Edits to a minibinder against a bacterial nuclear transport factor 2 family protein

The target was a nuclear transport factor 2 family protein from bacteria.

Target sequence: MSTVENKKLIQDVFAAWARGDGAAFFNTLADDVRWTVIGSCPVSRTYTSRQQFLEGAAKPLSEKLAGPIQPTVRNVIAEGDSVVVQWDGRATTKAGKPYNNSYCWVMRLENGKVKEGTAYIDTELVSELWRS

Starting binder sequence: SDEPFTEEEEYLLEVLARRYPSFSGFSTIEDKRLLLEIYAAQGFLDAAVRREARELRRRRRRQ

Structure prediction before any mutation:
């Protein structure tokens, strides 16, 4: 797919997520995706499959939140096979506290799927959530 | 080690697939079960979804 097509695909994914189709991002991941969460919070590592990422990060995070993360896209930049999204996530923890993280996702696409990605996030917010 | 879904789970999956198009991108039992667990944790299995699943089950049990 072209750079323009990759950019649109990712923009459409975030729009679907914002409308409540919470699996939109997960469906975009290749089965053998390499997804890295930066830093040293409880979910920080490289996941080497979609299943590993869902089990190791998405599910445990979802279990600590009262509902899905609501995304707001700030910027989308695409070049070559890469798409970069700067976005904010709003959610509430099960304890009733805000969980408002800020993200920069750097993704490389192949054949309309995210093959590699790195999530730059506020890892202290995640560590605080695991302690609560 | 793909255990079959229960009848209740099958109706929940059908309702979720109708409401959320991205669910169709998951084909294996393991992936669907994991997605169902995540959806449950995120509150997507609310009272309205559960009522719709029970109604679908009732319609199909009626001959």
């Amino acid at each position: 797919m072209s750079t323009v097509e990759n950019k649109k695909l990712i923009q459409d994914v975030f729009a679907a997520w914002a409308r409540g189709d919470g699996a939109a991002f997960f469906n975009t991941l290749a089965d053998d995706v390499r997804w890295t969460v930066i830093g040293s919070c409880p979910v920080s590592r490289t996941y080497t499959s979609r299943q590993q990422f869902l089990e190791g990060a998405a599910k445990p995070l979802s279990e600590k939140l009262a509902g899905p993360i609501q995304p707001t896209v700030r910027n989308v930049i695409a070049e070559g096979d890469s798409v970069v999204v700067q976005w904010d996530g709003r959610a509430t923890t099960k304890a009733g506290k805000p969980y408002n993280n800020s993200y920069c996702w750097v993704m490389r696409l192949e054949n309309g799927k995210v093959k590699e990605g790195t999530a730059y996030i506020d890892t202290e917010l995640v560590s605080e959530l695991w302690r609560s | 080690s793909d255990e079959p879904f229960t009848e209740e789970e099958e109706y929940l999956l059908e309702v979720l697939a109708r409401r959320y198009p991205s669910f169709s991108g998951f084909s294996t039992i393991e992936d669907k079960r994991l997605l169902l667990e995540i959806y449950a944790a995120q509150g997507f299995l609310d009272a309205a979804v559960r009522r719709e699943a029970r109604e679908l089950r009732r319609r199909r049990r009626r001959q």

All structures and binding effects described here were inferred by computation rather than measured.

The first variant changed the binder's tyrosine 20 to proline and leucine 35 to glutamine. Tyr20 had rested against the target's Gly20 and Asp21, and Leu35 against its Ala23 and Phe26. The predicted bond with the target was far weaker than in the starting design. No reliable binding pose emerged. Losing the aromatic ring or placing a polar amide against a hydrophobic patch could each have been responsible.

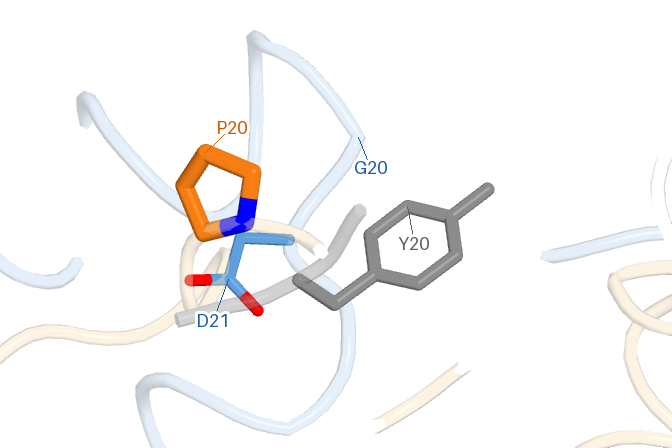
Tyrosine 20 to proline, overlaid on the earlier pose near target Gly20 and Asp21, with the old side chain gray, the new one orange and target residues blue. Dashes in these pictures mark polar contacts in a single prediction; the text follows the consensus of the predictions, so the two can differ.

The next variant changed aspartate 31 to glutamate and phenylalanine 44 to arginine. The binder's Asp31 had formed a salt bridge with target Arg50, close to the like charge of the target's own Asp31, while Phe44 had lain against target Pro68. Relative to the starting design, the pair made the predicted interaction stronger. Glu31 kept both charge interactions, reached the target's Gln51 and Leu54, and hydrogen-bonded to the Gln51 backbone. Arg44 stayed on Pro68 and added a hydrogen bond to the backbone of target Gly20. The extra reach of either side chain may have helped. Both edits were carried forward.

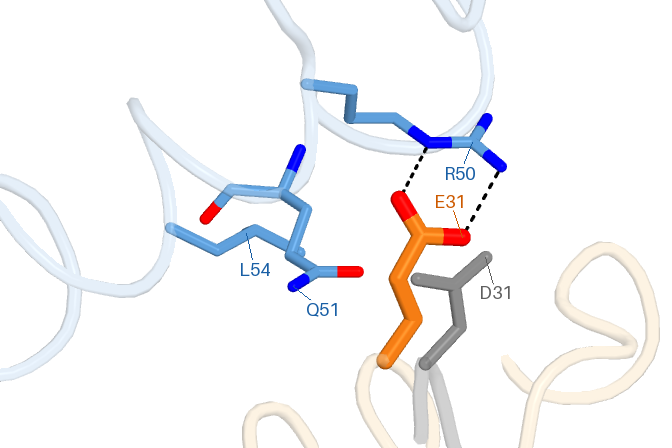
Aspartate 31 to glutamate, with target Arg50, Gln51 and Leu54.

Tyrosine 39 to tryptophan replaced a residue that had touched the target's Gly22 and Ala23 and hydrogen-bonded to the Ala23 backbone. In the model, this variant engaged the target about as strongly as the best design so far. Trp39 still leaned on Ala23 but lacked the hydrogen bond, which suggested that the bond was dispensable. The edit was not kept.

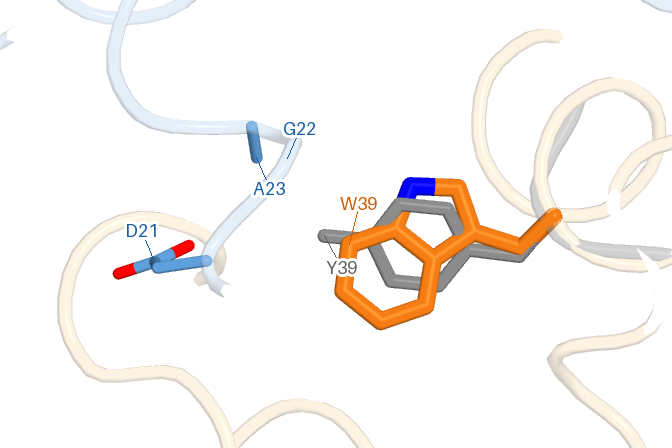
Tyrosine 39 to tryptophan, with target Asp21, Gly22 and Ala23.

Isoleucine 38 to glutamate altered a side chain that had nestled against the target's Phe26, Ala58 and Lys59. By the model's reckoning, this variant was a far weaker binder than the best design so far. It could not be placed on the target with confidence. Despite the nearby lysine, the site probably needed a nonpolar side chain, since a carboxylate is costly to remove from water and press against phenylalanine and alanine.

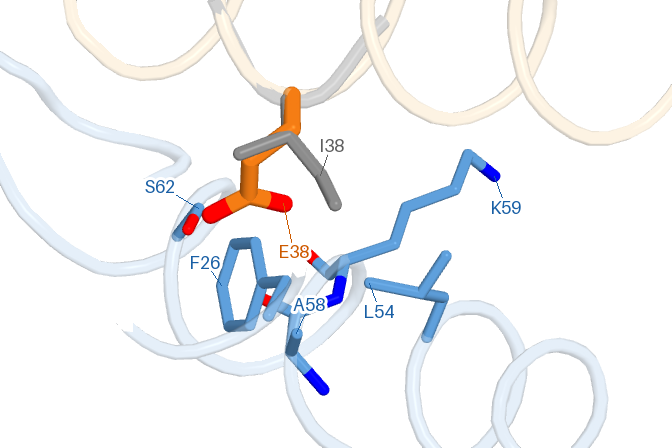
Isoleucine 38 to glutamate, overlaid on the earlier pose, with target Phe26, Leu54, Ala58, Lys59 and Ser62.

Glutamate 31 to tyrosine was combined with tyrosine 39 to glutamine. Glu31 had paired with target Arg50 and contacted Gln51 and Leu54, while Tyr39 had sat on target Gly22 and Ala23. The computed hold on the target was far weaker than in the best design so far. The variant had no dependable pose. A bulky, neutral ring at position 31 could not have formed the salt bridge, a plausible cause, although the second edit may have contributed.

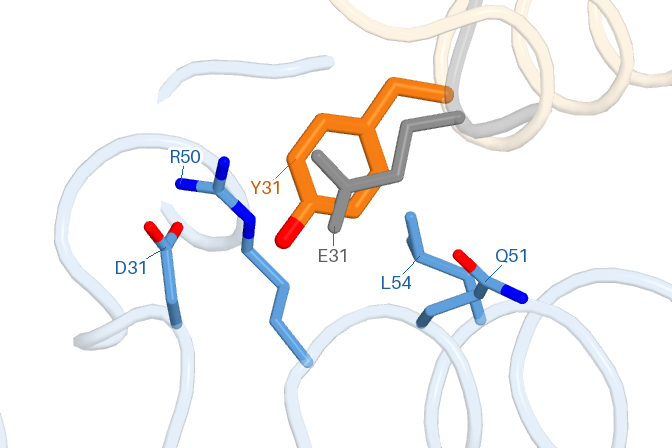
Glutamate 31 to tyrosine, overlaid on the earlier pose, with target Asp31, Arg50, Gln51 and Leu54.

Another variant changed leucine 35 to isoleucine and tyrosine 39 to isoleucine. Leu35 had contacted target Phe26, and Tyr39 the target's Gly22 and Ala23. Relative to the best design so far, these edits made the predicted interaction weaker. Ile35 kept Phe26 and added target Leu54, while Ile39 retained only Gly22. Side chains that branch close to the backbone may have fitted this helix face less well, but the contacts did not settle which edit was costly.

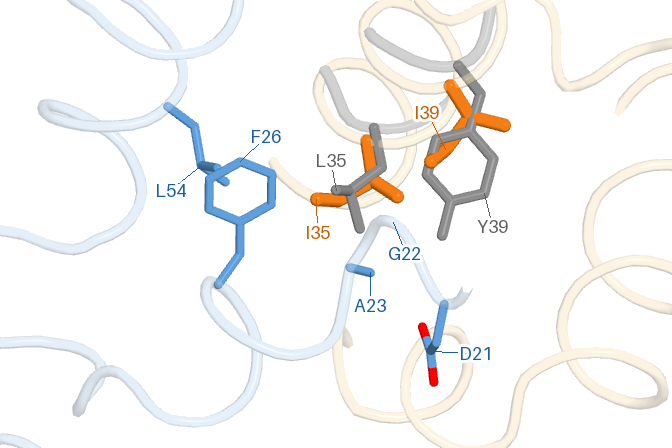
Leucine 35 to isoleucine and tyrosine 39 to isoleucine, with target Asp21, Gly22, Ala23, Phe26 and Leu54.

Glutamate 37 to arginine came with glutamine 42 to phenylalanine. Glu37 had made a salt bridge with target Lys59, and Gln42 had touched target Pro68. This variant was predicted to engage the target far less strongly than the best design so far. No convincing complex was found. Arg37 would have faced a like charge in Lys59, and Phe42 may have been too bulky beside the target's loop.

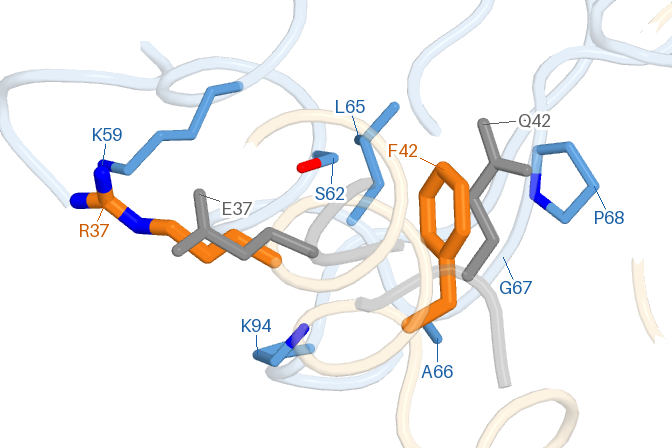
Glutamine 42 to phenylalanine and glutamate 37 to arginine, with target Lys59, Ser62, Pro68 and Lys94 among the residues drawn.

Phenylalanine 23 to leucine changed a residue in the binder's second helix that had only grazed the target's Asp21 and Ala23. The model rated this variant a stronger binder than the best design so far. Leu23 itself merely brushed Ala23, so its own contacts did not explain the gain. Elsewhere, the backbone of binder Ala41 gained a hydrogen bond to target Lys94, and Ile38 lost contact with target Phe26. The smaller side chain may have let the helices settle differently. Leu23 was carried forward.

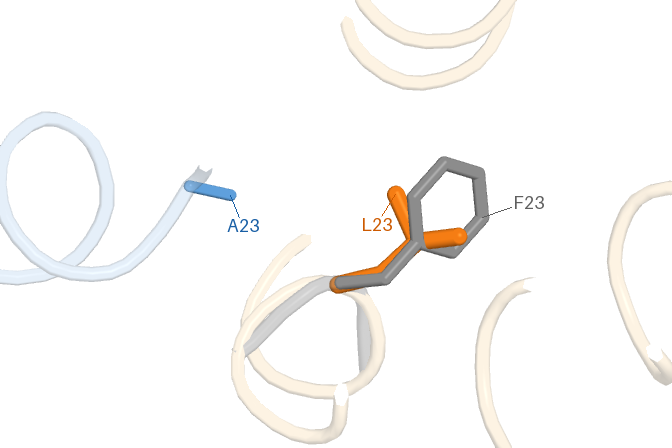
Phenylalanine 23 to leucine, with target Ala23.

Leucine 34 to tyrosine was tried with glutamine 42 to glutamate. Leu34 had lain against the target's Leu54 and Glu55, while Gln42 had hydrogen-bonded to its Ser62 and touched Gly67 and Pro68. The modelled bond with the target was weaker than in the best design so far. Tyr34 spread to target Gln51 and Lys59 and hydrogen-bonded to Glu55, but Glu42 lost the bond to Ser62, and Ala41 its bond to Lys94. A broader footprint was evidently not enough, perhaps because the ring shifted the helix or the new charge sat poorly by the loop.

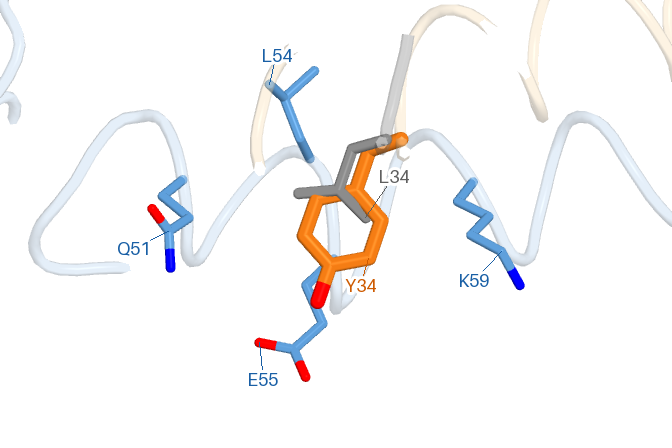
Leucine 34 to tyrosine, with target Gln51, Leu54, Glu55 and Lys59.

The following variant changed proline 21 to arginine and glycine 25 to tyrosine. Pro21 had been in faint contact with target Asp21, and Gly25 with target Asn27 and Arg50. Relative to the best design so far, the edits made the computed interaction far weaker. Arg21 formed a backbone hydrogen bond to Asp21 and Tyr25 rested on Asn27, gains that did not account for the result. Proline and glycine have unusual backbone preferences and may have been shaping the short second helix.

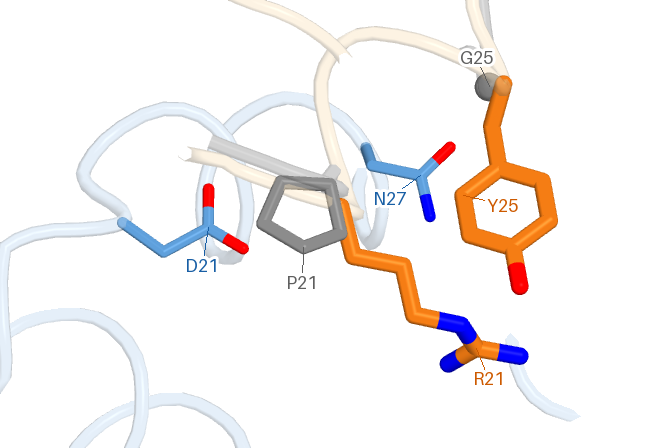
Glycine 25 to tyrosine and proline 21 to arginine, with target Asp21 and Asn27.

Glutamate 31 to glutamine removed the charge, while preserving the size, of the residue that had paired with target Arg50 and touched Gln51 and Leu54. In the prediction, this variant engaged the target far less strongly than the best design so far. Gln31 made no salt bridge and only skimmed the target's Asp31, Arg50 and Gln51. Because the edit stood alone, it was good evidence that attraction to Arg50 outweighed any repulsion from the target's Asp31.

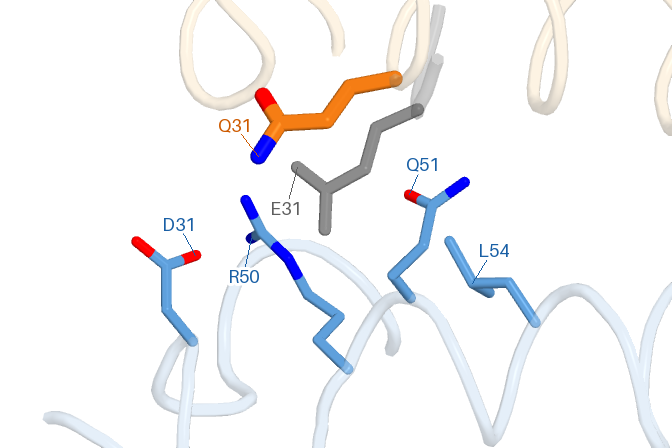
Glutamate 31 to glutamine, with target Asp31, Arg50, Gln51 and Leu54.

Serine 22 to glutamate was paired with leucine 23 to glycine. Ser22 had hydrogen-bonded to target Asp21 through both backbone and side chain and sat against Ala23 and Ala24, whereas Leu23 had scarcely reached the target. By the model's reckoning, this was a far weaker binder than the best design so far. Its position on the target was left uncertain. Glu22 would have replaced a small hydrogen-bond donor with a larger acid facing Asp21, and Gly23 may have loosened the helix.

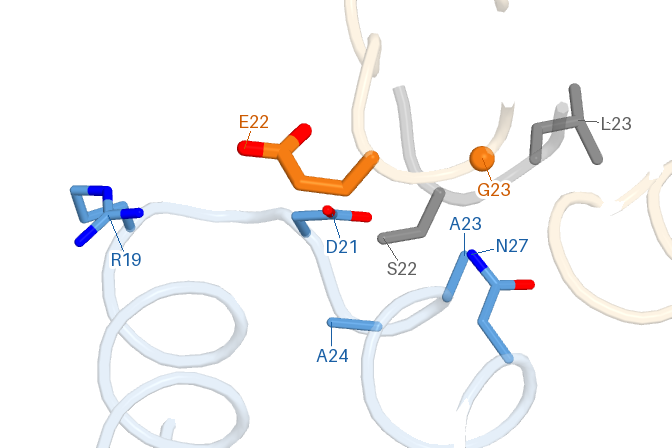
Serine 22 to glutamate and leucine 23 to glycine, with target Arg19, Asp21, Ala23, Ala24 and Asn27.

Glutamate 30 to arginine accompanied tyrosine 39 to phenylalanine. Glu30 had touched target Gln51 near the like charge of target Glu55, and Tyr39 had contacted target Gly22 and hydrogen-bonded to the Ala23 backbone. The predicted hold on the target was about as strong as in the best design so far. Arg30 formed a salt bridge with Glu55, while Phe39 kept Gly22 and lost the hydrogen bond. Either both changes mattered little or they cancelled, and neither was kept.

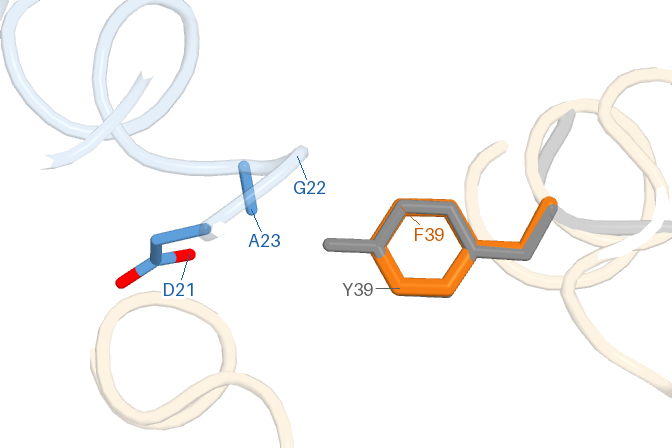
Tyrosine 39 to phenylalanine, with target Asp21, Gly22 and Ala23.

A related variant changed glutamate 30 to glutamine and tyrosine 39 to glutamate, again replacing the residues beside target Gln51 and Glu55 and beside target Gly22 and Ala23. Relative to the best design so far, this made the modelled interaction neither clearly stronger nor weaker. Gln30 stayed on Gln51 without the charge repulsion, and Glu39 had no lasting contact with the target. Position 39 therefore seemed to contribute little, which cast more suspicion on the edits at positions 31 and 35 that had earlier accompanied changes there. Neither edit was adopted.

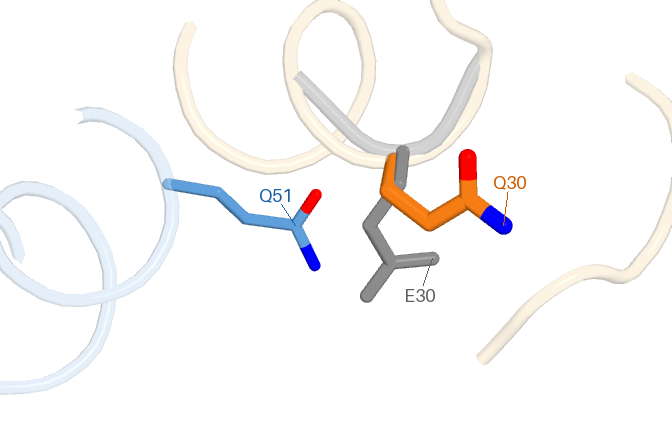
Glutamate 30 to glutamine, with target Gln51.

Glutamate 30 to arginine was then tried alone, reversing the charge that had sat by the target's Gln51 and Glu55. This variant was computed to engage the target about as strongly as the best design so far. Arg30 touched both residues and again formed the salt bridge with Glu55. The pair may have been too exposed to water to add much, and Glu30 stayed.

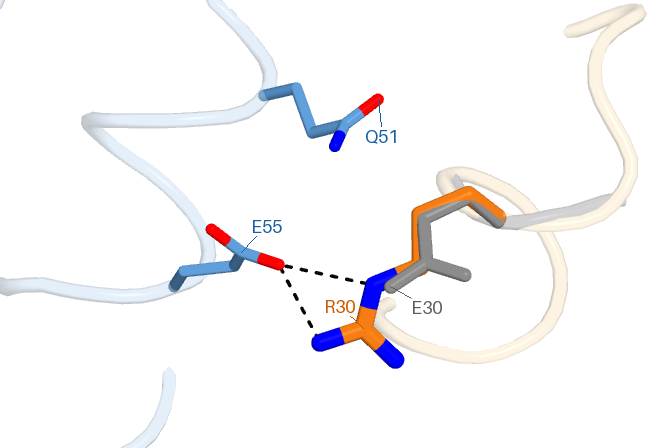
Glutamate 30 to arginine, with target Gln51 and Glu55.

Alanine 41 to methionine was combined with glutamine 42 to lysine. Ala41 had sat against the target's Ser62 and Glu63, its backbone hydrogen-bonded to Lys94, and Gln42 had contacted the target's Ser62, Gly67 and Pro68. The model judged this variant a far weaker binder than the best design so far. Met41 reached target Lys59 but lost the bond to Lys94, and Lys42 kept only Pro68. Leu34 also slipped off target Leu54, suggesting that the longer side chains disturbed the seating of the whole third helix.

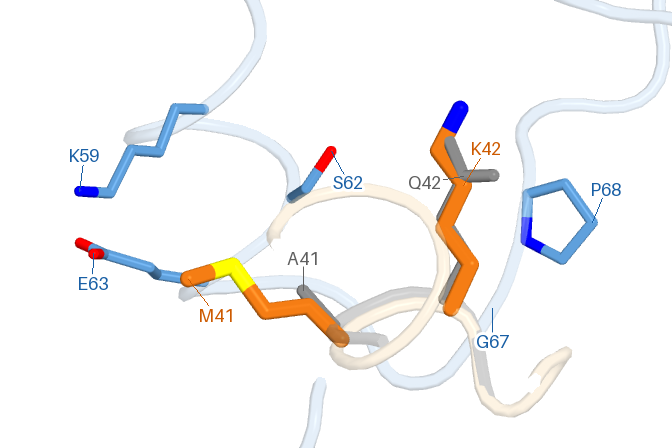
Alanine 41 to methionine and glutamine 42 to lysine, with target Lys59, Ser62, Glu63, Gly67 and Pro68.

Glutamate 31 to proline came with glutamine 42 to alanine. Glu31 had held the salt bridge to target Arg50, and Gln42 had lain by the target's Ser62, Gly67 and Pro68. The predicted bond with the target was far weaker than in the best design so far. No trustworthy pose was obtained. Proline removed the charge and could have distorted the helix, which might have been enough on its own, so little could be concluded about Ala42.

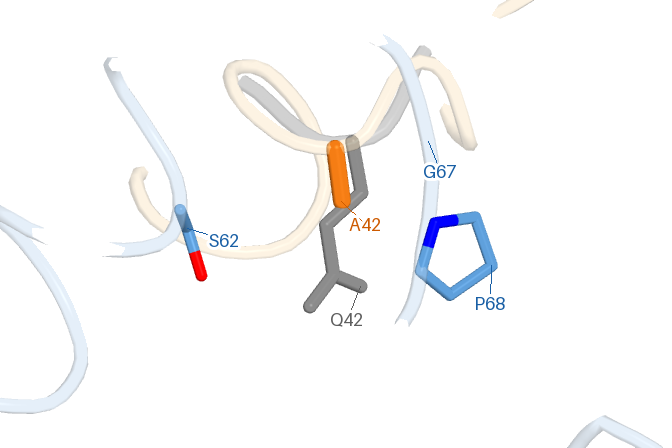
Glutamine 42 to alanine, with target Ser62, Gly67 and Pro68.

Glutamate 7 to aspartate was tried with glutamate 37 to glutamine. Glu7, in the first helix, had made no persistent contact with the target, while Glu37 had formed its salt bridge with target Lys59. Relative to the best design so far, the edits left the computed interaction about the same. Asp7 stayed clear of the target, and Gln37 still lay along Lys59 without the salt bridge. That charge pair apparently mattered much less than the one at Arg50. Neither edit was kept.

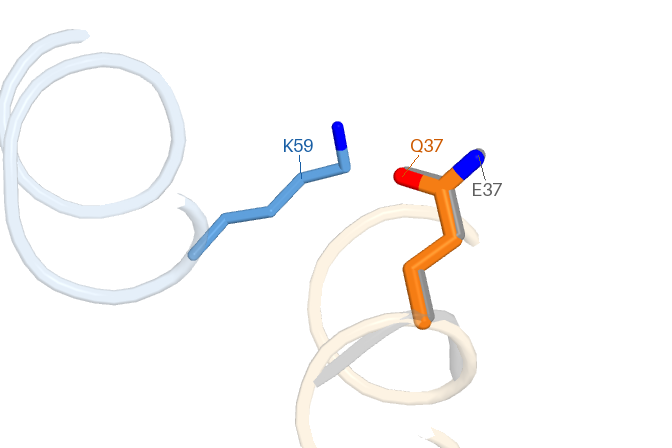
Glutamate 37 to glutamine, with target Lys59.

Phenylalanine 5 to leucine and threonine 28 to asparagine changed loop residues that had both lacked regular contact with the target. This variant was predicted to engage the target more strongly than the best design so far. Leu5 remained away from the interface, and Asn28 only brushed target Gln51. Elsewhere, Tyr20 gained contact with target Asp21 and Leu23 with target Ala23, while Gln42 lost its hydrogen bond to Ser62. The same shifts had appeared in variants that did not improve, so the contacts left the gain unexplained. Both edits were carried forward.

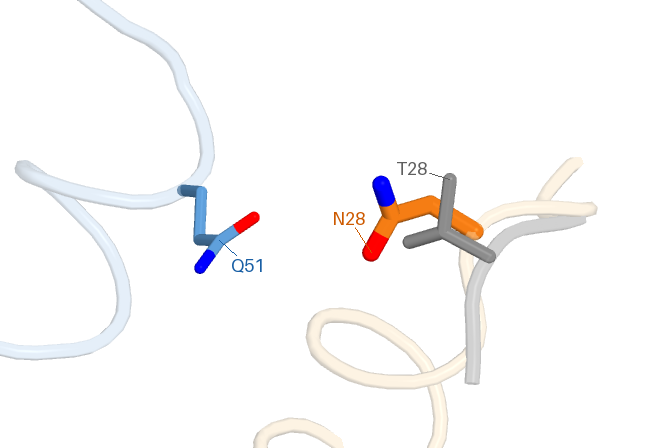
Threonine 28 to asparagine, with target Gln51.

That variant was the best overall and was predicted to bind far more strongly than the starting design, with a confidently modelled interface. It differed from the start by Leu5, Leu23, Asn28, Glu31 and Arg44.

Final binder sequence: SDEPLTEEEEYLLEVLARRYPSLSGFSNIEEKRLLLEIYAAQGRLDAAVRREARELRRRRRRQ

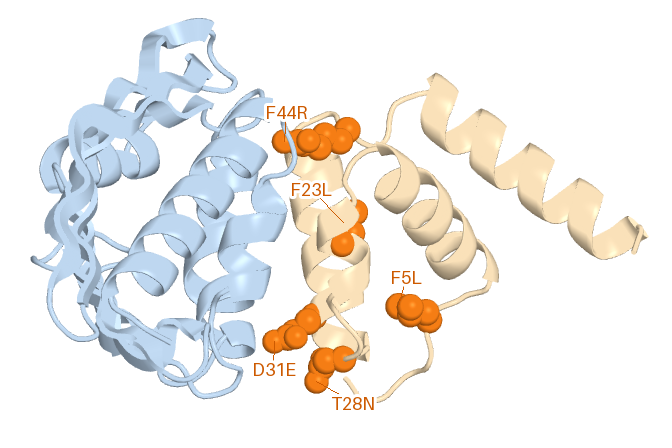
The whole final complex, with the target pale blue, the binder pale orange and the side chains that differ from the start as orange spheres.

The predictions most clearly favored an acid at binder position 31 facing target Arg50, with glutamate reaching furthest along the target, and a hydrophobic side chain at position 38 by target Ala58 and Lys59. Single edits that neutralized the first or charged the second were both severely penalized. Leucine was also favored over phenylalanine at position 23, at the edge of the interface.

On the less certain evidence of paired edits, the predictions favored keeping Leu34 against target Leu54, Leu35 against target Phe26, and Tyr20 and the small, hydrogen-bonding Ser22 at target Asp21, along with Pro21 and Gly25. At the far end of the third helix, they favored a small Ala41 by target Ser62 and Glu63, a neutral Gln42 by Gly67 and Pro68, and Arg44 reaching the target's Gly20 backbone. The binder's Phe26 lay against the target's Phe26, Asn27 and Arg50 but was never varied.

Positions 30 and 39 tolerated quite different side chains, and position 37 tolerated losing its charge. The predictions argued against a positive charge opposite target Lys59, an acid opposite target Asp21 and extra bulk at positions 41 and 42, though none of these was tested alone. An added salt bridge or a wider footprint did not by itself bring stronger predicted binding.